# An antibody Fv against interleukin-5, substitution by substitution

The surface of tammar wallaby (Notamacropus eugenii) interleukin-5 covered by this antibody Fv comprised a helix near the C-terminus and two neighbouring, largely looped segments. Glutamates lay among nonpolar side chains along the helix, while the loops presented both side chains and exposed backbone.

Target sequence: GIATGNPVSRLVTETLSLITAHRTLLIGNGTLRISIPDPQNHPLCIEEIFQGIETLKNQTAEENVVEKIFQNLSSLKGYITAKEKQCGGERRRVEQFLDYLEEFLRTINIEWNTEWTVES

Starting Fv: VH: QVQLVQSGAEVKKPGSSVKVSCKASGGTFNNFSLSWVRQAPGQGLEYLGWILPPKGYTKYNEKFKGRVTITADKSTSTAYMELSSLRSEDTAVYYCARFGSLFFPDSPGRSYWGQGTMVTVSS VL: DVVMTQSPLSLPVTLGQPASISCRSSQSLVDSNGNTLLYWFQQRPGQSPRRLIYKASTRDSGVPDRFSGSGSGTDFTLKISRVEAEDVGVYYCMQSIRLILTFGQGTKLEIK

This is the structural model for those sequences.
Amino acid sequence: GIATGNPVSRLVTETLSLITAHRTLLIGNGTLRISIPDPQNHPLCIEEIFQGIETLKNQTAEENVVEKIFQNLSSLKGYITAKEKQCGGERRRVEQFLDYLEEFLRTINIEWNTEWTVES
Amino acid sequence: QVQLVQSGAEVKKPGSSVKVSCKASGGTFNNFSLSWVRQAPGQGLEYLGWILPPKGYTKYNEKFKGRVTITADKSTSTAYMELSSLRSEDTAVYYCARFGSLFFPDSPGRSYWGQGTMVTVSS
Amino acid sequence: DVVMTQSPLSLPVTLGQPASISCRSSQSLVDSNGNTLLYWFQQRPGQSPRRLIYKASTRDSGVPDRFSGSGSGTDFTLKISRVEAEDVGVYYCMQSIRLILTFGQGTKLEIK
């Protein structure tokens, strides 16, 4: 059924694993700043997350990890609708961006897993 | 089946506050978004705001200018809506509802509405 | 705010005949993935509303196929092919393209 083989949970779990396993590489020397949506607004600022990953990708030259994270987020975006066009936020360190990204992923996974299974 | 069961009717004086509860019953109540809507007698539906557990993210209709507070207690599967500085025009039936997922339009899940709570504001 | 405008506001219909309810939004309800975030709700007399249709045209489970939704962008229609006595009530469209949701004014369907 729909409750098994869940593509959203698989993409979230894989992406969280990639971030965790490669966190030091992703942070680099800590000089890069990325725009982070205001966490007080909500975890629905998908476009700013994508912009942040693009920024990271351009600074972390050709790493397969960043490309895989981007591909997984692109796949997730196909399941999710963004509710706000302009979330605002400040430029923060990569570490803080990764914390926000992890929070977003966990929120999406929790919301996905609260869906009821409809059985005919 | 899951049901959203709300607290009973209230009669309030202008300037006071009311807090309406909404408890999930008969099934699993997890971390899904929950909204509050009201309906004045003979009128249409008006959106108040929503909450997204577990972090308690909220968003309110600015019309209410901070008079609305929405909270949730995940351990009891109960959400609360508090409306302060009550006026006679706040007389309405207040509903808690899940319209479906706010995030996943293709897999929105089930929709649930509470039975409604009549709040009457009169001197 | 996204303004939702329904017409007609009152719809008397002969039992067994079709009914059509229009809903117009002040902004497009199509998201970046092409989904149309428009809902239809039914409120029978004395009851809480219930969801009939999501994504403009997808019927909810248990909703009879005499109900159909259509439209995209800003113009939407709910049709009932053959009105039955239990269809009496008020019908609302609702947008969910923004976090602050808005409803149409409602269309009261009555048997004449």

All structures and outcomes were computed rather than measured, with each effect resting on a model's assessment of the predicted interface. Numbering is sequential along each chain, not by an antibody scheme. Antibody residues are marked heavy or light, and unmarked residues belong to the target.

At the start, heavy CDR-H3 reached from T81 and K83 to the helix around E111 and W112. Heavy CDR-H2 spanned P43, E103 and I110, and the light chain lay mainly along K77 to K85. Each round altered the working design, the best variant so far, and was judged against it.

## 1. Heavy L52F and heavy G109I

Heavy L52F with heavy G109I left predicted binding about the same and was not kept. The phenylalanine in CDR-H2 retained the leucine's contact with T107 but left P43. In CDR-H3, the isoleucine exchanged glycine's backbone hydrogen bond to E115 for packing against T114, E115 and E119. Gains and losses may have cancelled.

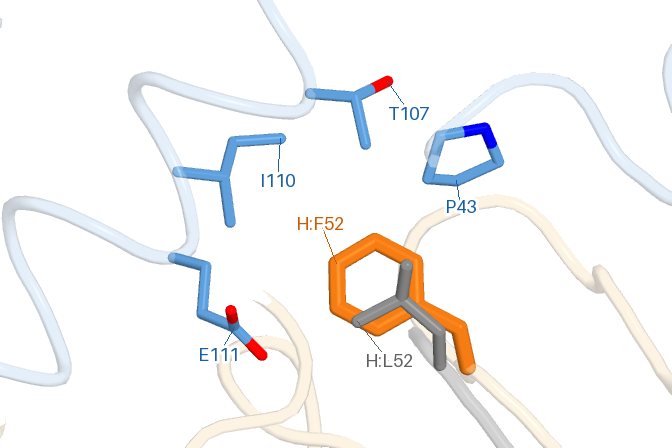
Heavy L52F is shown with P43, T107, I110 and E111, the old side chain in gray, the new in orange and target residues in blue. Each close-up shows one of several predicted models, with close polar atoms joined by dashes; only those that persist from model to model count as bonds in the text.

## 2. Heavy L52F and heavy S107V

Paired with heavy S107V, heavy L52F probably ranked worse. The ring again met only T107, while the valine in CDR-H3 gave up the serine's contact with W112 and merely grazed E115. The Fv shifted on the target, and heavy L102 lost its backbone hydrogen bond to K83.

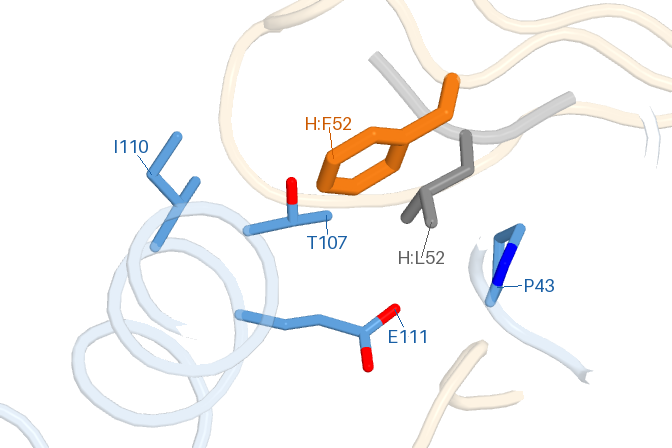
Heavy L52F is shown near P43, T107, I110 and E111.

## 3. Heavy N30Q and heavy L52W

Heavy N30Q and heavy L52W were expected to hurt, though with some doubt. Heavy position 30, in CDR-H1, had no lasting contact in either form. The tryptophan left P43, lay against T107 and I110, and hydrogen-bonded to E111. Hydrogen bonds to T81 and K83 disappeared elsewhere, perhaps the price of accommodating a bulky indole.

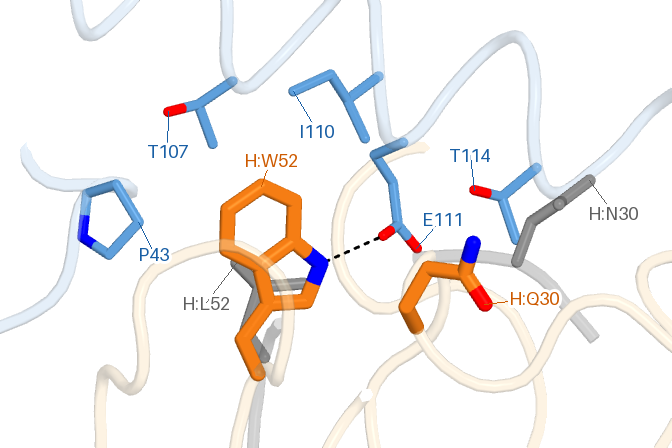
Heavy L52W and heavy N30Q appear with P43, T107, I110, E111 and T114.

## 4. Heavy L102Y and light D31T

The combination of heavy L102Y and light D31T was predicted to impair binding. The tyrosine in CDR-H3 rested on L44 and K83, but the backbone hydrogen bond to K83 was gone. In CDR-L1, threonine still touched T81 without reproducing the aspartate's hydrogen bond. Added packing apparently did not repay the lost polar contacts.

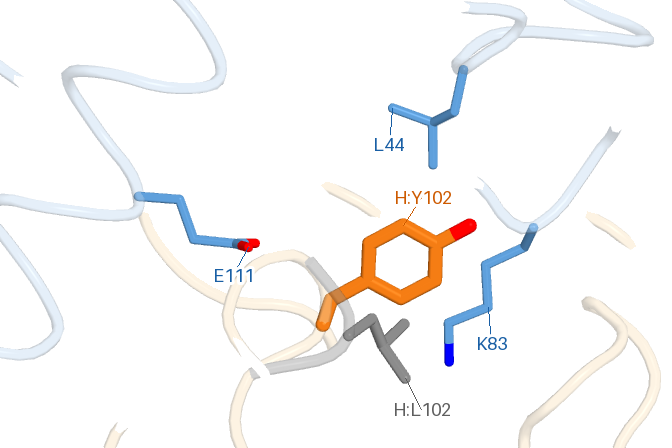
Heavy L102Y is shown beside L44, K83 and E111.

## 5. Heavy K59H and heavy F103V

The variant carrying heavy K59H and heavy F103V ranked worse. Heavy position 59, in CDR-H2, traded a glancing contact with E84 for one with N41. The valine preserved the phenylalanine's contacts with L44, E111 and the T81 backbone, and added I80. These local changes did not explain the decline, although contacts with H42 and K83 were lost elsewhere.

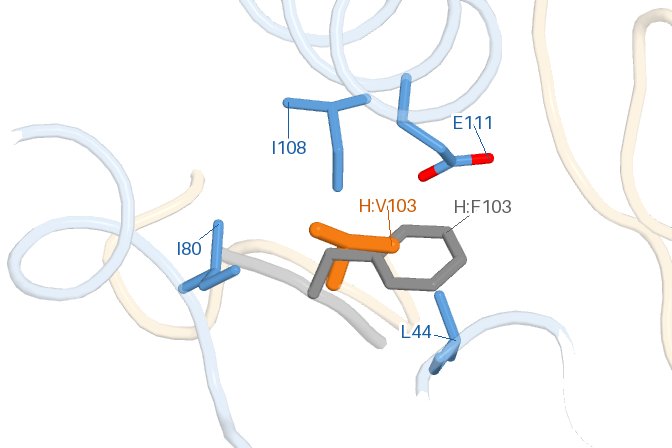
Heavy F103V is shown among L44, I80, I108 and E111.

## 6. Heavy L52F and heavy P54Y

Heavy L52F with heavy P54Y was predicted to improve binding, and both entered the working design. Where leucine had touched P43 and T107, the phenylalanine now covered T107, I110 and E111. The tyrosine kept the proline's contact with I110, and heavy L102 gained a backbone hydrogen bond to E111.

Heavy L52F had brought no gain with its earlier partners, so replacing the nearby proline may have helped the ring settle along the helix. Heavy P54Y was not tested alone, however.

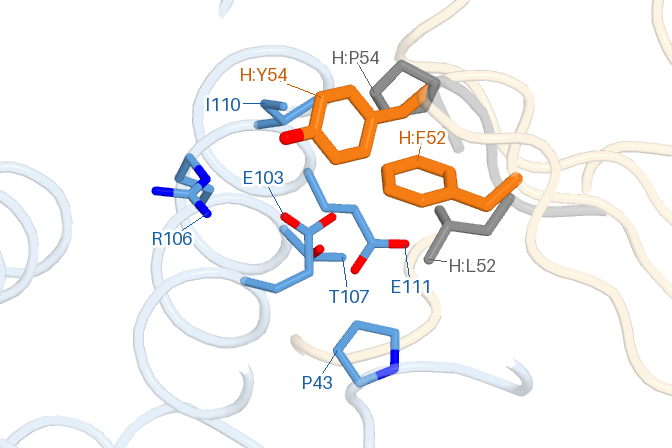
Heavy L52F and heavy P54Y appear with P43, E103, T107, I110 and E111.

## 7. Heavy F99I and heavy G109I

With heavy F99I and heavy G109I, the Fv was predicted to bind better, and both were carried forward. Neither residue at heavy position 99 steadily touched the target. Heavy I109 lost glycine's backbone hydrogen bond to E115 and only brushed T114, E115 and E119. Direct contacts thus explained little, but a new backbone hydrogen bond from heavy S101 to K83 suggested an adjustment of CDR-H3.

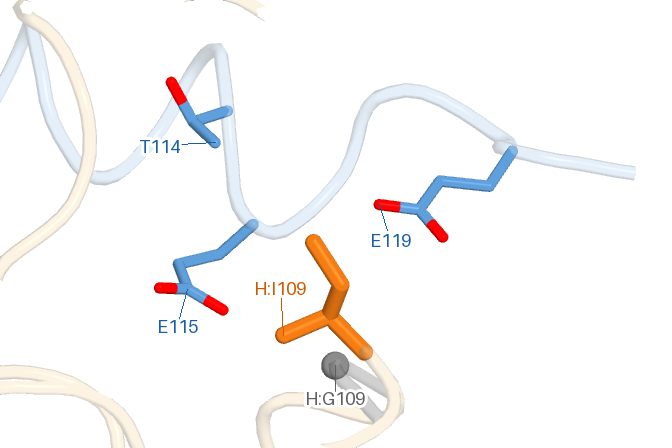
Heavy G109I is shown near T114, E115 and E119.

## 8. Heavy S33L and heavy P105A

Heavy S33L and heavy P105A were expected to help and joined the working design. The leucine in CDR-H1 only skimmed E111, as serine had. The alanine in CDR-H3 gave up proline's packing on I80 for a faint contact with T81. Any benefit was plausibly indirect, since heavy Y54 gained both packing and a hydrogen bond with E103.

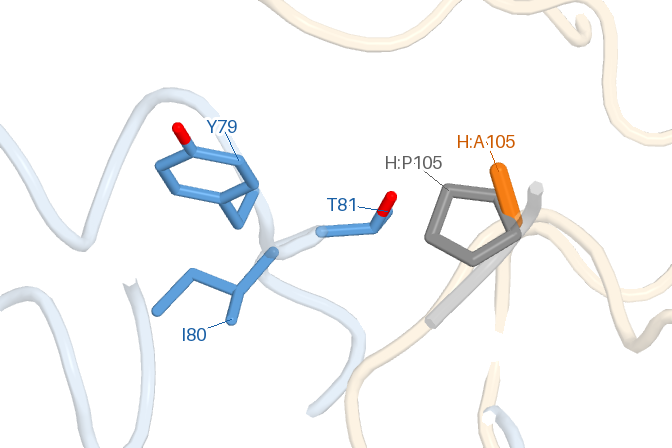
Heavy P105A is shown beside Y79, I80 and T81.

## 9. Heavy P108R and light R98Q

Heavy P108R with light R98Q was predicted to be harmless but no better, and was not adopted. Proline had rested on E115 and W116, whereas arginine lay against W112 and hydrogen-bonded to the backbone of E111 and W112. The glutamine removed a positive charge in CDR-L3 near K85. Lost contacts with E115 may have offset any relief of repulsion.

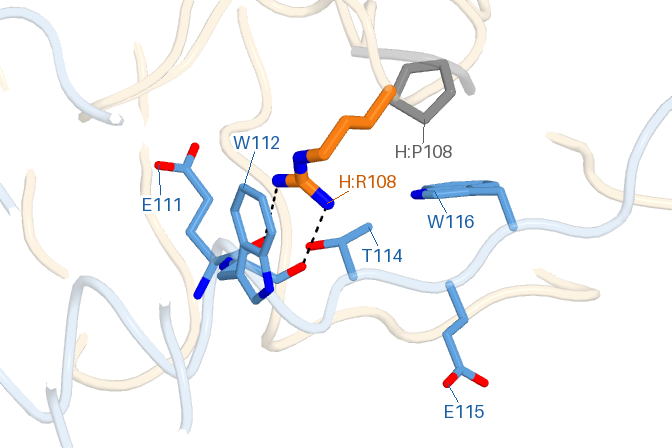
Heavy P108R appears with E111, W112, E115 and W116.

## 10. Heavy F32Q and heavy F52K

The Fv bearing heavy F32Q and heavy F52K was predicted to bind far worse. The glutamine replaced a marginal contact with T114 by a hydrogen bond to E119. The lysine formed a salt bridge with E111, but the ring's packing across T107, I110 and E111 vanished and the Fv moved. New polar bonds, which carry a cost in shed water, seemed a poor exchange for aromatic surface.

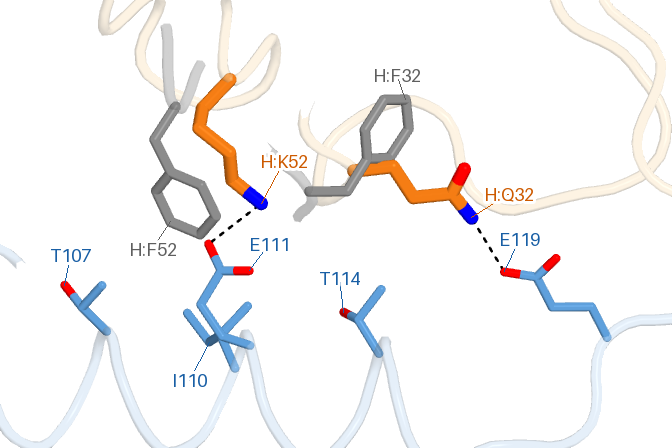
Heavy F52K and heavy F32Q are shown with T107, I110, E111, T114 and E119.

## 11. Heavy F104Y and heavy A105T

Heavy F104Y and heavy A105T ranked about level with the working design, which stayed unchanged. The tyrosine retained the phenylalanine's contacts, reached E115 and hydrogen-bonded to the I108 backbone. The threonine sat more firmly on T81 than alanine had. This region appeared to accept hydroxyl groups without rewarding them.

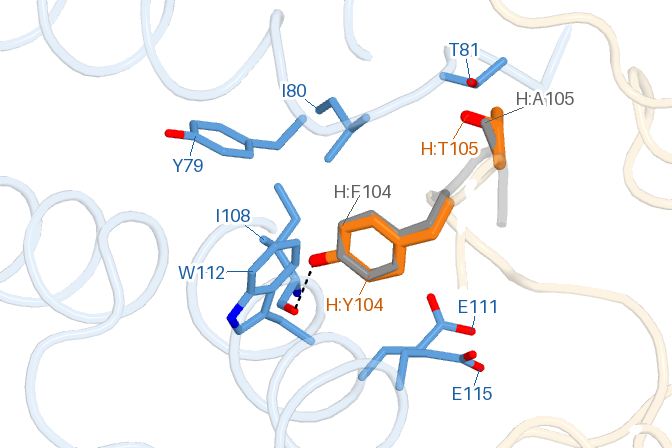
Heavy F104Y and heavy A105T appear among Y79, I80, T81, I108, W112 and E115.

## 12. Heavy Y57N and light R98S

Together, heavy Y57N and light R98S were predicted to be harmful. The tyrosine had lain against H42 and P43 while hydrogen-bonding to E103, and the arginine had touched K85. Neither replacement held a steady contact. Because removing the arginine had been tolerated in round 9, the disengagement of heavy position 57 was the likelier cause, though it was not isolated.

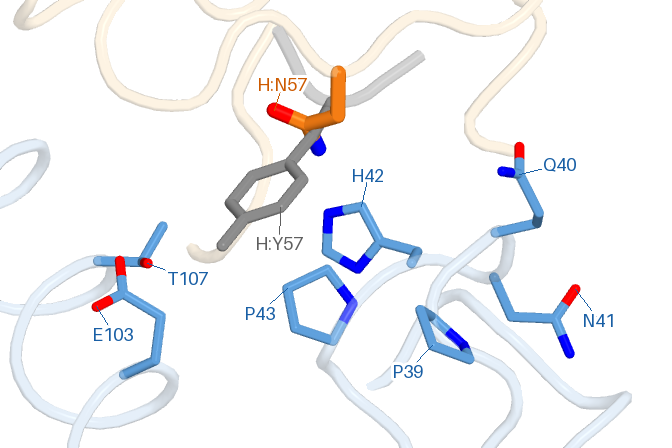
Heavy Y57N is shown near H42, P43, E103 and T107.

## 13. Heavy N31S and heavy A105L

Heavy N31S with heavy A105L ranked slightly worse. The serine kept the asparagine's contacts with I110 and T114 and added a hydrogen bond to T114. Where alanine had grazed T81, leucine reached I80, I108, E111 and W112. Its bulk may have displaced its neighbours, since heavy S101 and heavy L102 each lost an interaction with E111.

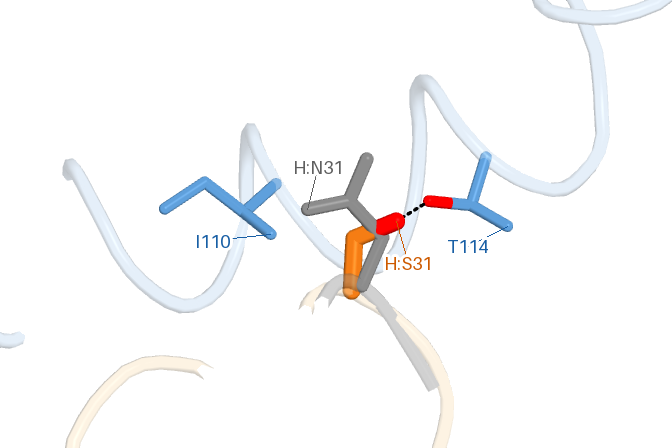
Heavy N31S is shown beside I110 and T114.

## 14. Heavy L102F and heavy P108G

Heavy L102F and heavy P108G were expected to hurt. The phenylalanine kept the contact with L44 and the backbone hydrogen bond to E111, but its packing moved from E111 to T107. Glycine surrendered most of proline's contact with E115 and W116. Either the larger ring or a more flexible loop could have been responsible.

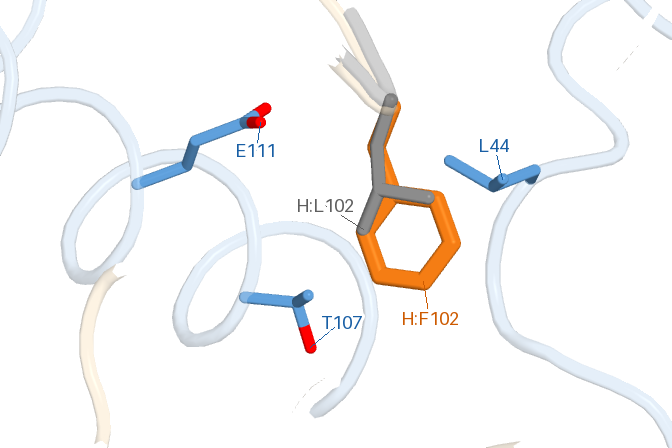
Heavy L102F appears with L44, T107 and E111.

## 15. Heavy Y57M and light S96E

Heavy Y57M with light S96E made little difference to predicted binding and was not kept. The methionine lost the tyrosine's contacts with H42, P43 and E103 but, unlike asparagine, found a partner in L44. In CDR-L3, the glutamate replaced a backbone hydrogen bond to K83 with packing and a salt bridge, which may have compensated.

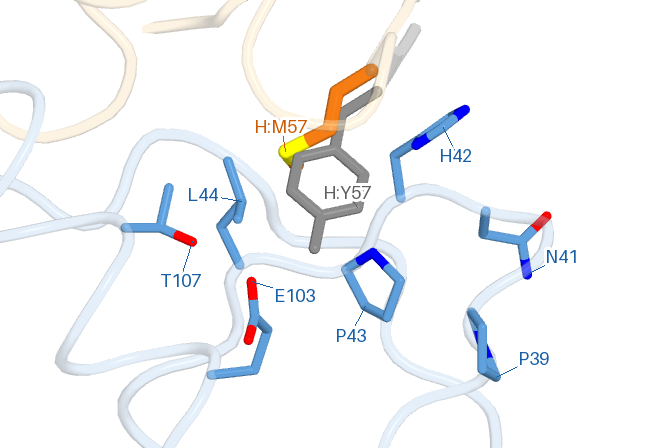
Heavy Y57M is shown near H42, P43, L44 and E103.

## The resulting design and the target's preferences

The best design came from round 8 and ranked far better than the start, with a confidently predicted interface. Its heavy chain carried S33L, L52F, P54Y, F99I, P105A and G109I, and its light chain was unchanged.

Final Fv: VH: QVQLVQSGAEVKKPGSSVKVSCKASGGTFNNFLLSWVRQAPGQGLEYLGWIFPYKGYTKYNEKFKGRVTITADKSTSTAYMELSSLRSEDTAVYYCARIGSLFFADSPIRSYWGQGTMVTVSS VL: DVVMTQSPLSLPVTLGQPASISCRSSQSLVDSNGNTLLYWFQQRPGQSPRRLIYKASTRDSGVPDRFSGSGSGTDFTLKISRVEAEDVGVYYCMQSIRLILTFGQGTKLEIK

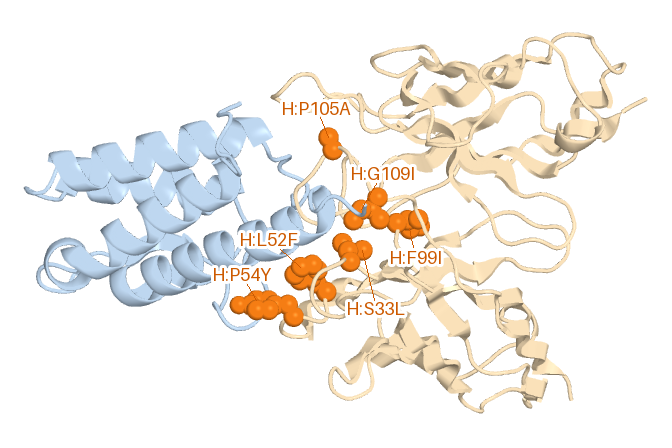
The whole complex is shown with the target in pale blue, the Fv in pale orange and side chains that differ from the start as orange spheres.

Because substitutions came in pairs, preferences at single positions remained inferences. Along the helix, the predictions favored an aromatic CDR-H2, with heavy F52 over T107, I110 and E111, and heavy Y54 and heavy K55 offering a hydroxyl and a positive charge to E103. Heavy position 57 appeared to need a side chain long enough to reach the H42 to L44 loop.

At the centre, they favored leucine at heavy position 102 and aromatic rings at heavy positions 103 and 104, together covering L44, Y79, I80 and W112 while their backbone bonded to T81, K83 and E111. A small residue suited heavy position 105, and light D31 supplied a hydrogen bond to T81.

The predictions disfavored variants with lysine, and probably tryptophan, at heavy position 52, as well as those with a ring at heavy 102, valine at heavy 103, asparagine at heavy 57 or glycine at heavy 108. Added contacts were seldom expected to help when they cost this central packing or its backbone hydrogen bonds.